The starting design is a helical minibinder of 65 residues, set against an ArsR family transcriptional regulator from a candidate division WOR-3 bacterium.

Target sequence: MHIKIMPRMGDIFSALANPVRLKIITLLSRNERCVCEIAVAIKRERSVTSRYLASLAQVGLLKSRRKGKMVLYRLKDKRVLKLLSIGQDMIKNPVKRQREER

Starting binder sequence: DLERLVRLFYYAGRMLNSAEDLKEAGVSKREIRRALRPYEREIRKISPRFSRRTNRLLEEILRSN

Co-folded model of the target and the binder:
Amino acid sequence: MHIKIMPRMGDIFSALANPVRLKIITLLSRNERCVCEIAVAIKRERSVTSRYLASLAQVGLLKSRRKGKMVLYRLKDKRVLKLLSIGQDMIKNPVKRQREER
Amino acid sequence: DLERLVRLFYYAGRMLNSAEDLKEAGVSKREIRRALRPYEREIRKISPRFSRRTNRLLEEILRSN
Repeated sequence: MHIKIMPRMGDIFSALANPVRLKIITLLSRNERCVCEIAVAIKRERSVTSRYLASLAQVGLLKSRRKGKMVLYRLKDKRVLKLLSIGQDMIKNPVKRQREER
Repeated sequence: DLERLVRLFYYAGRMLNSAEDLKEAGVSKREIRRALRPYEREIRKISPRFSRRTNRLLEEILRSN
């Protein structure tokens, strides 16, 4: 039995340092999705898509469940979305708060 | 933009994983910081604010020595 509970923070960053993986995370932000659905969205074969999903699950970012013959994936912990938003915000420099009128 | 975010996460991941590995191998804090400066510089080029956060994470890793 594999009990990988707490990945290192560097492992999380490294897993997110891939544009296809970031697209997958974004696709799963609101809903779980089947592998076929994700494959269409990222324009990859199902086997390639499954490998991306498995690697993200192994690092602790996704969980899967079986529904009949389909495998559905979801974000294991939605805090990854906060990490993405923080990174995007810090790149953009959010000085716009002073533009809001009193 | 997506490309800058990918690069930011790449350098942050490399820096923090290397710090953990070097610490576990017994490398001194001073040598670790020196070895990781190139990664810190690349992060800072993309986002000085994010660089400060990753530097705090680095120092937390090193403080457990």

The binder's first helix makes most of the contact. Its Leu2, Leu5, Val6 and Phe9 cover a largely nonpolar target surface that includes Phe13, Pro19, Leu22 and Ile91, while its Asn17 and Asp21 form polar bonds with target Arg8. From the third helix, binder Arg49 and Phe50 rest against target Met90. All structures here are computed, and every binding outcome is a prediction from a modelled interface, not a measurement. Mutations always refer to the binder.

The first round combines p.Phe9Met and p.Arg49Leu. Phe9 lies among target Phe13, Leu16, Ala17, Leu22 and Leu84, and Arg49 touches target Met90. Predicted binding strength seems level with the running best, so the starting design stays. Met9 keeps all its partners except Leu84, and Leu49 meets target Ile86 instead of Met90. A flexible, nonpolar methionine can apparently do much of the ring's work.

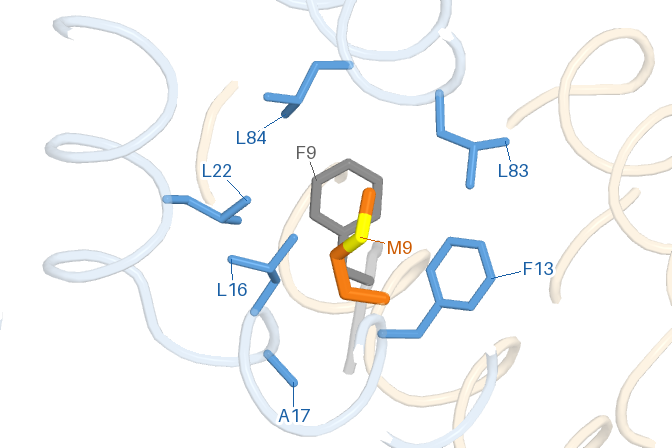
p.Phe9Met beside target Phe13, Leu16, Ala17, Leu22 and Leu84, with the old side chain gray, the new one orange and target residues blue. Dashes in these pictures mark polar contacts in a single prediction; a bond that most other predictions lack is treated as absent in the text.

The second round introduces p.Ser18Ala and p.Glu20His in the first helix. Ser18 has no lasting contact with the target, and Glu20 lies against target Arg8. The change is predicted to help binding, and this variant becomes the running best. Ala18 also stays clear of the target, and His20 still meets Arg8. Alanine may steady the helix, but the contacts do not explain the gain or assign it to either mutation.

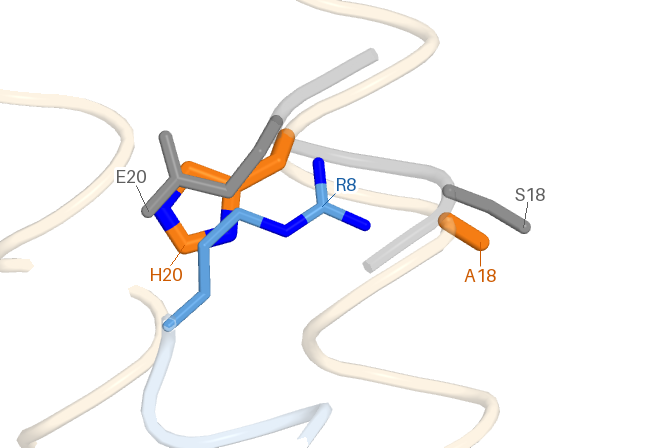
p.Glu20His and p.Ser18Ala, shown with target Arg8.

Next come p.Phe9Leu and p.Arg49Glu. Phe9 occupies its nonpolar patch, and Arg49 now forms a salt bridge with target Asp89 as well as touching Met90. The modelled interface is plausibly less stable, and the pair is dropped. Leu9 loses target Leu84, while Glu49 touches only target Ile86. Since Met9 lost the same contact without evident cost, the likelier cause is the charge reversal, which replaces the partner of Asp89 with another acid.

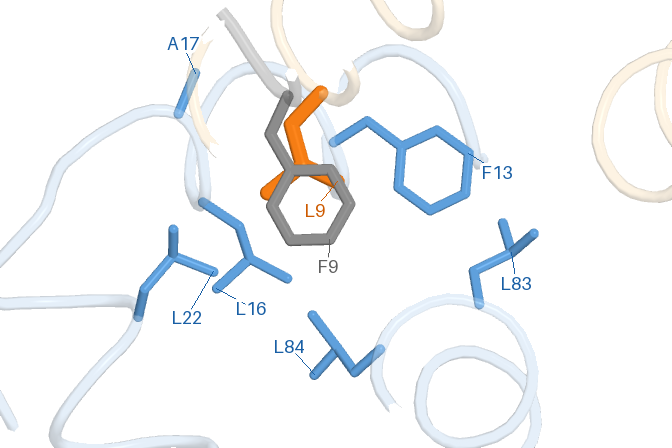
p.Phe9Leu among target Phe13, Leu16, Ala17, Leu22 and Leu84.

Round four pairs p.Leu16Asp with p.Pro48Phe. Binder Leu16 sits against target Met9 and Phe13, whereas Pro48 has no regular partner. The predicted binding outlook is likely negative, and neither mutation is kept. The binder shifts: Asp16 hydrogen-bonds to the backbone of target Gly10 but leaves Phe13, and Phe48 reaches target residues Met90 to Asn93. Binder Asn17 also loses its hydrogen bonds to target Asp11. The new contacts seemingly fail to repay these losses.

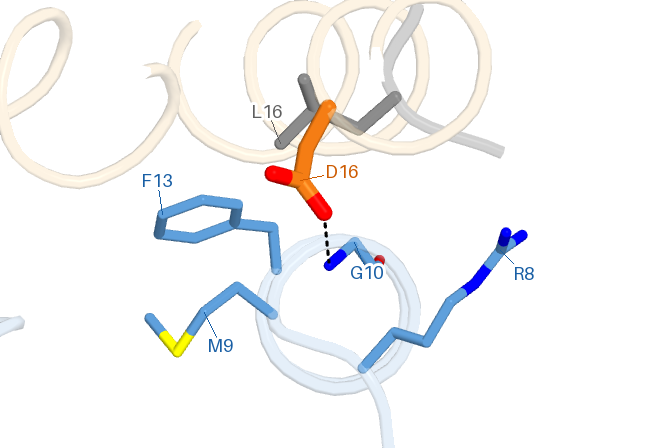
p.Leu16Asp near target Arg8, Met9, Gly10 and Phe13.

The fifth round tests p.Arg4His and p.Phe9His. Arg4 leans on target Ile91 and hydrogen-bonds to its backbone, while Phe9 fills the patch beside target Phe13. Computed binding strength seems about equal to that of the running best, which is retained. His4 loses contact with the target. His9 gives up Leu84 but keeps its other neighbours and adds a hydrogen bond to the backbone of target Leu16, which may offset the cost of a more polar ring.

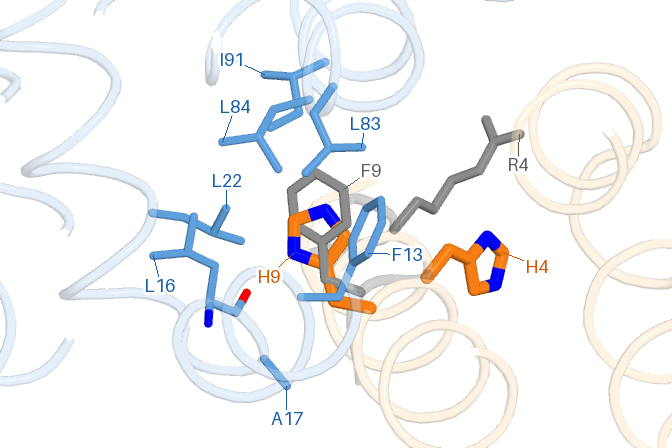
p.Phe9His and p.Arg4His with target Phe13, Leu16, Ala17, Leu22, Leu84 and Ile91.

In round six, p.Val6Arg accompanies p.Arg49Met. Val6 rests on target Ala17, Asn18 and Pro19, and Arg49 bridges to target Asp89. The change is expected to hurt binding severely and is discarded. Arg6 keeps the same neighbours, but binder Leu2 loses target Pro19, and Met49 retains target Met90 without the salt bridge. A long, charged residue may crowd the start of the helix, though the missing bridge could also contribute.

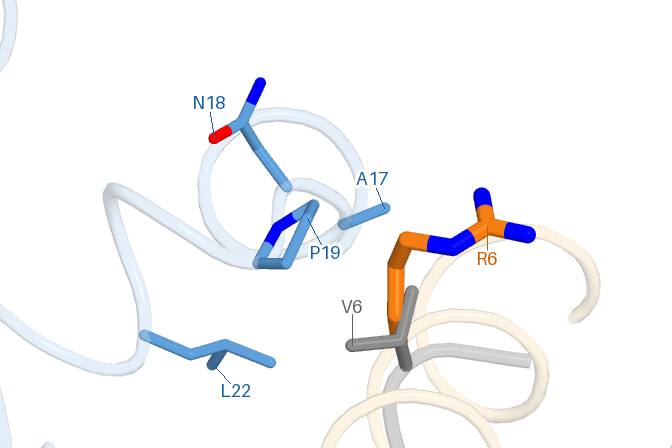
p.Val6Arg beside target Ala17, Asn18, Pro19 and Leu22.

The seventh round makes p.Leu5Lys and p.Leu8Phe. Leu5 nestles among target Leu22, Gly87, Gln88 and Ile91, and Leu8 also touches Ile91. The predicted interface is plausibly less stable, so the running best stands. Lys5 only grazes the target, Phe8 turns to target Phe13 and Ile86, and binder Arg4 and Ile46 lose their nonpolar contact with Ile91. Uncovering Ile91 and putting a charge in a leucine's site probably both cost something.

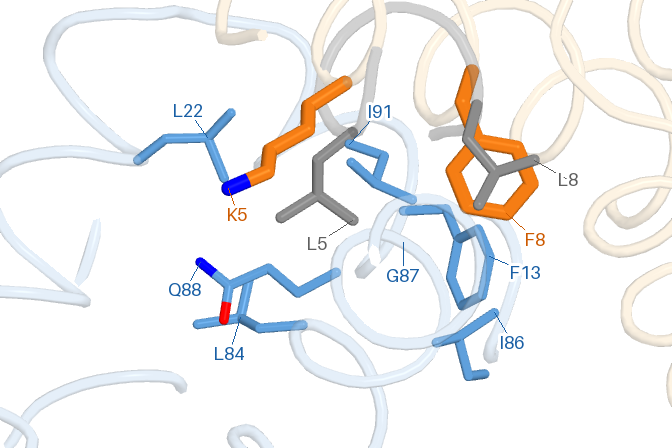
p.Leu5Lys and p.Leu8Phe with target Phe13, Leu22, Ile86, Gly87, Gln88 and Ile91.

Round eight combines p.Leu5Lys with p.Asn17Tyr. Leu5 holds the site between target Leu22 and Ile91, and Asn17 hydrogen-bonds to target Arg8 and Asp11. The computed binding outlook is strongly negative, and the variant is set aside. It has no reliable modelled placement, so its contacts cannot be read. A bulky tyrosine is unlikely to reproduce the bonds of the small amide, and two anchors may have been removed at once.

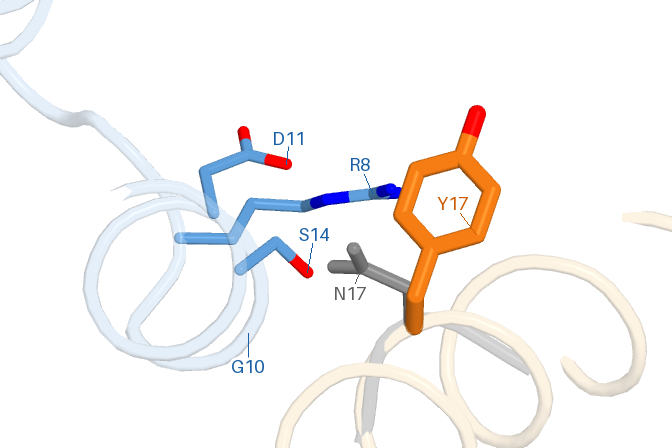
p.Asn17Tyr, laid onto the earlier design's pose, with target Arg8, Gly10, Asp11 and Ser14.

The ninth round brings p.Gly13Gln and p.Leu16Ile. Binder Gly13 just brushes target Gly10, Phe13 and Ser14, and binder Leu16 contacts target Met9 and Phe13. Predicted binding strength seems far lower than for the running best, and the pair is rejected. Again the binder cannot be placed with confidence. Glycine may be what lets the helix approach so closely, leaving no room for glutamine, although the altered branching of isoleucine could matter too.

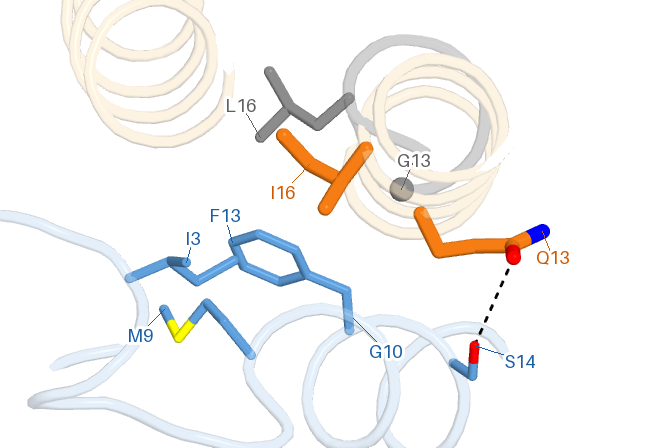
p.Leu16Ile and p.Gly13Gln near target Met9, Gly10, Phe13 and Ser14.

Round ten applies p.Arg4Leu and p.Thr54Met. Arg4 touches target Ile91 and bonds to its backbone, while Thr54, in the third helix, has no persistent contact. The change is predicted to help binding, and both mutations enter the running best. Leu4 keeps the contact with Ile91 without the hydrogen bond, and Met54 reaches target Phe13 as binder Leu57 leaves it. Both place nonpolar side chains against nonpolar partners, so either could be responsible.

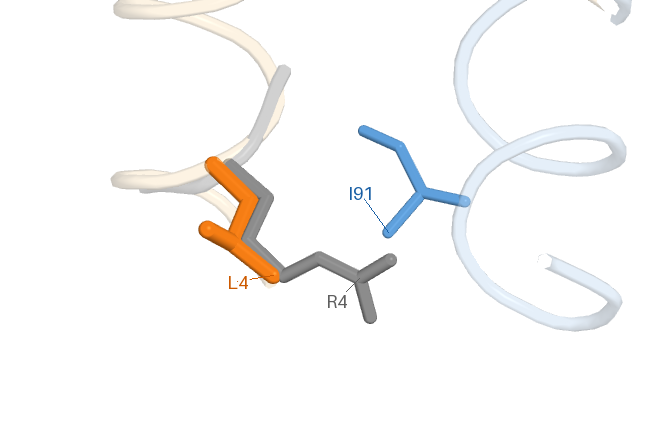
p.Arg4Leu beside target Ile91.

The eleventh round tries p.Leu5Val and p.Leu16Tyr. Leu5 spans target Leu22, Gly87, Gln88 and Ile91, and binder Leu16 covers target Met9, Gly10 and Phe13. The modelled interface is plausibly much less stable, and neither mutation is carried forward. Val5 no longer reaches Leu22 or Gly87, and Tyr16 loses Gly10, although binder His20 gains a hydrogen bond to target Arg8. Valine is probably too short for its site, and tyrosine may fit poorly as well.

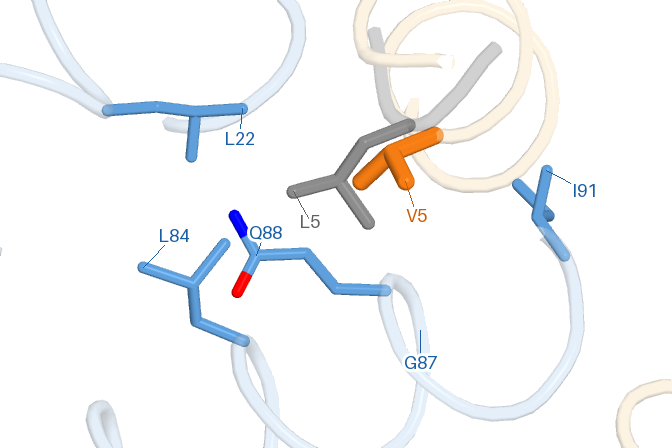
p.Leu5Val among target Leu22, Leu84, Gly87, Gln88 and Ile91.

In round twelve, p.Ser47Asn joins p.Arg49Gln. Ser47, in the loop before the third helix, hydrogen-bonds to the backbone of target Met90. Arg49 bridges to target Asp89 and touches Met90 and the like-charged Lys96. The predicted binding outlook is likely negative, leaving the running best unchanged. Asn47 touches Met90 without the hydrogen bond, and Gln49 has no stable contact. Losing two polar links together is a reasonable explanation.

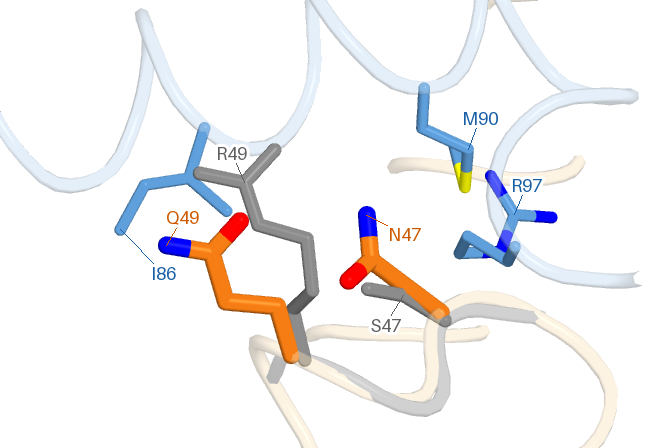
p.Arg49Gln and p.Ser47Asn, with the old binder laid onto the new pose, near target Ile86, Met90 and Arg97.

Round thirteen introduces p.Val6Tyr and p.Asn55Arg. Val6 lies against target Ala17, Asn18 and Pro19, and Asn55 has no regular target partner. Computed binding strength seems far below that of the running best, so the variant is dropped. Arg55 makes no lasting contact either. Tyr6 keeps the neighbours of valine, but binder Leu2 loses target Pro19, just as it did with Arg6. The repetition suggests that large side chains at position 6 displace the start of the helix.

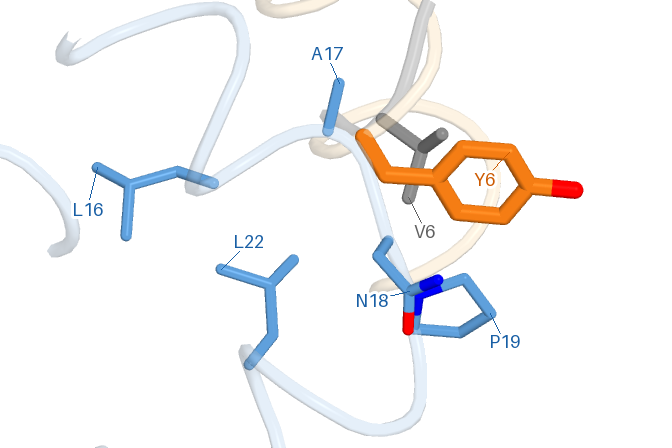
p.Val6Tyr beside target Leu16, Ala17, Asn18, Pro19 and Leu22.

The fourteenth round pairs p.Asp1Thr with p.Phe9Asp. Asp1 only skims target Ile91, whereas Phe9 is surrounded by five nonpolar target residues. The change is predicted to hurt binding greatly and is not adopted. No dependable binding arrangement emerges. Asp9 is the likelier cause, because burying a short, charged side chain costs far more than burying methionine, leucine or a neutral histidine.

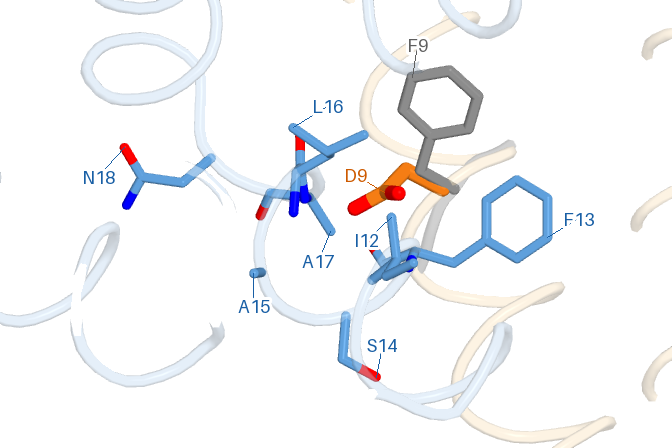
p.Phe9Asp, laid onto the earlier design's pose, with target residues Ile12 to Asn18.

Round fifteen makes p.Ile43Met in the second helix and p.Pro48Glu at the start of the third. Neither original residue holds a consistent contact with the target. The predicted interface is plausibly more stable, and this variant becomes the running best. Met43 stays off the target, but Glu48 forms a backbone-to-backbone hydrogen bond with target Pro94, and binder Arg49 now engages target residues Asn93 to Lys96. Replacing proline frees a backbone NH, which may help secure this loop. The earlier Phe48 variant also gained a backbone bond, though it fared worse with Asp16 present, and a contribution from Met43 cannot be excluded.

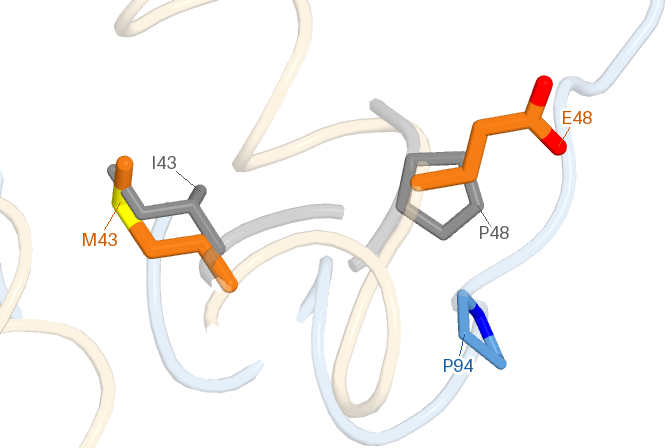
p.Pro48Glu and p.Ile43Met, shown with target Pro94.

Round sixteen tests p.Arg49Tyr and p.Phe50Trp. Arg49 bridges to target Asp89, touches Met90 and runs along the target loop, hydrogen-bonding to the backbones of Asn93 and Pro94. Phe50 contacts target Phe13 and Met90. The computed binding outlook is likely negative, and the pair is not kept. Tyr49 retains only Met90, Trp50 adds target Gly87, and binder Leu16 loses target Met9 and Gly10. The larger ring apparently cannot compensate for the lost arginine network, and may itself disturb the fit.

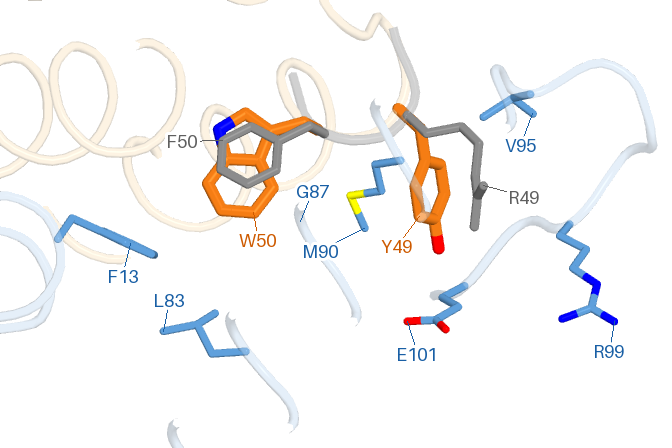
p.Arg49Tyr and p.Phe50Trp near target Phe13, Gly87, Met90 and Val95.

The best design overall is therefore that of round fifteen, carrying p.Arg4Leu, p.Ser18Ala, p.Glu20His, p.Ile43Met, p.Pro48Glu and p.Thr54Met. Its interface is modelled with confidence, and it is predicted to bind far better than the starting design.

Final binder sequence: DLELLVRLFYYAGRMLNAAHDLKEAGVSKREIRRALRPYEREMRKISERFSRRMNRLLEEILRSN

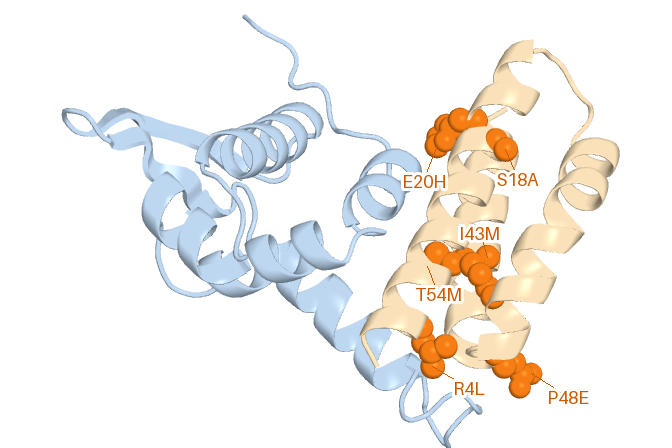
The final complex, with the target pale blue, the binder pale orange and side chains that differ from the start as orange spheres.

Because the mutations came in pairs, preferences at single positions remain inferences. The predictions favor a closely fitted nonpolar face on the binder's first helix: leucine at position 5 between target Leu22 and Ile91, a compact valine at 6, glycine at 13 and leucine at 16. Position 9 suits phenylalanine and appears to tolerate methionine or histidine. Binder Leu4 and Leu8 cover target Ile91, while binder Phe50 and Met54 meet target Phe13.

At the edges, the predictions favor specific polar partners: binder Asn17 and Asp21 for the target's Arg8 and Asp11 region, Ser47 for the backbone of target Met90, a free backbone NH at 48 for target Pro94, and Arg49 for target Asp89 and the loop beyond it. They argue against charge at positions 5, 9 and 16, a shorter side chain at 5, added bulk at 6, 13 and 17, and giving up Arg49 once its salt bridge has formed.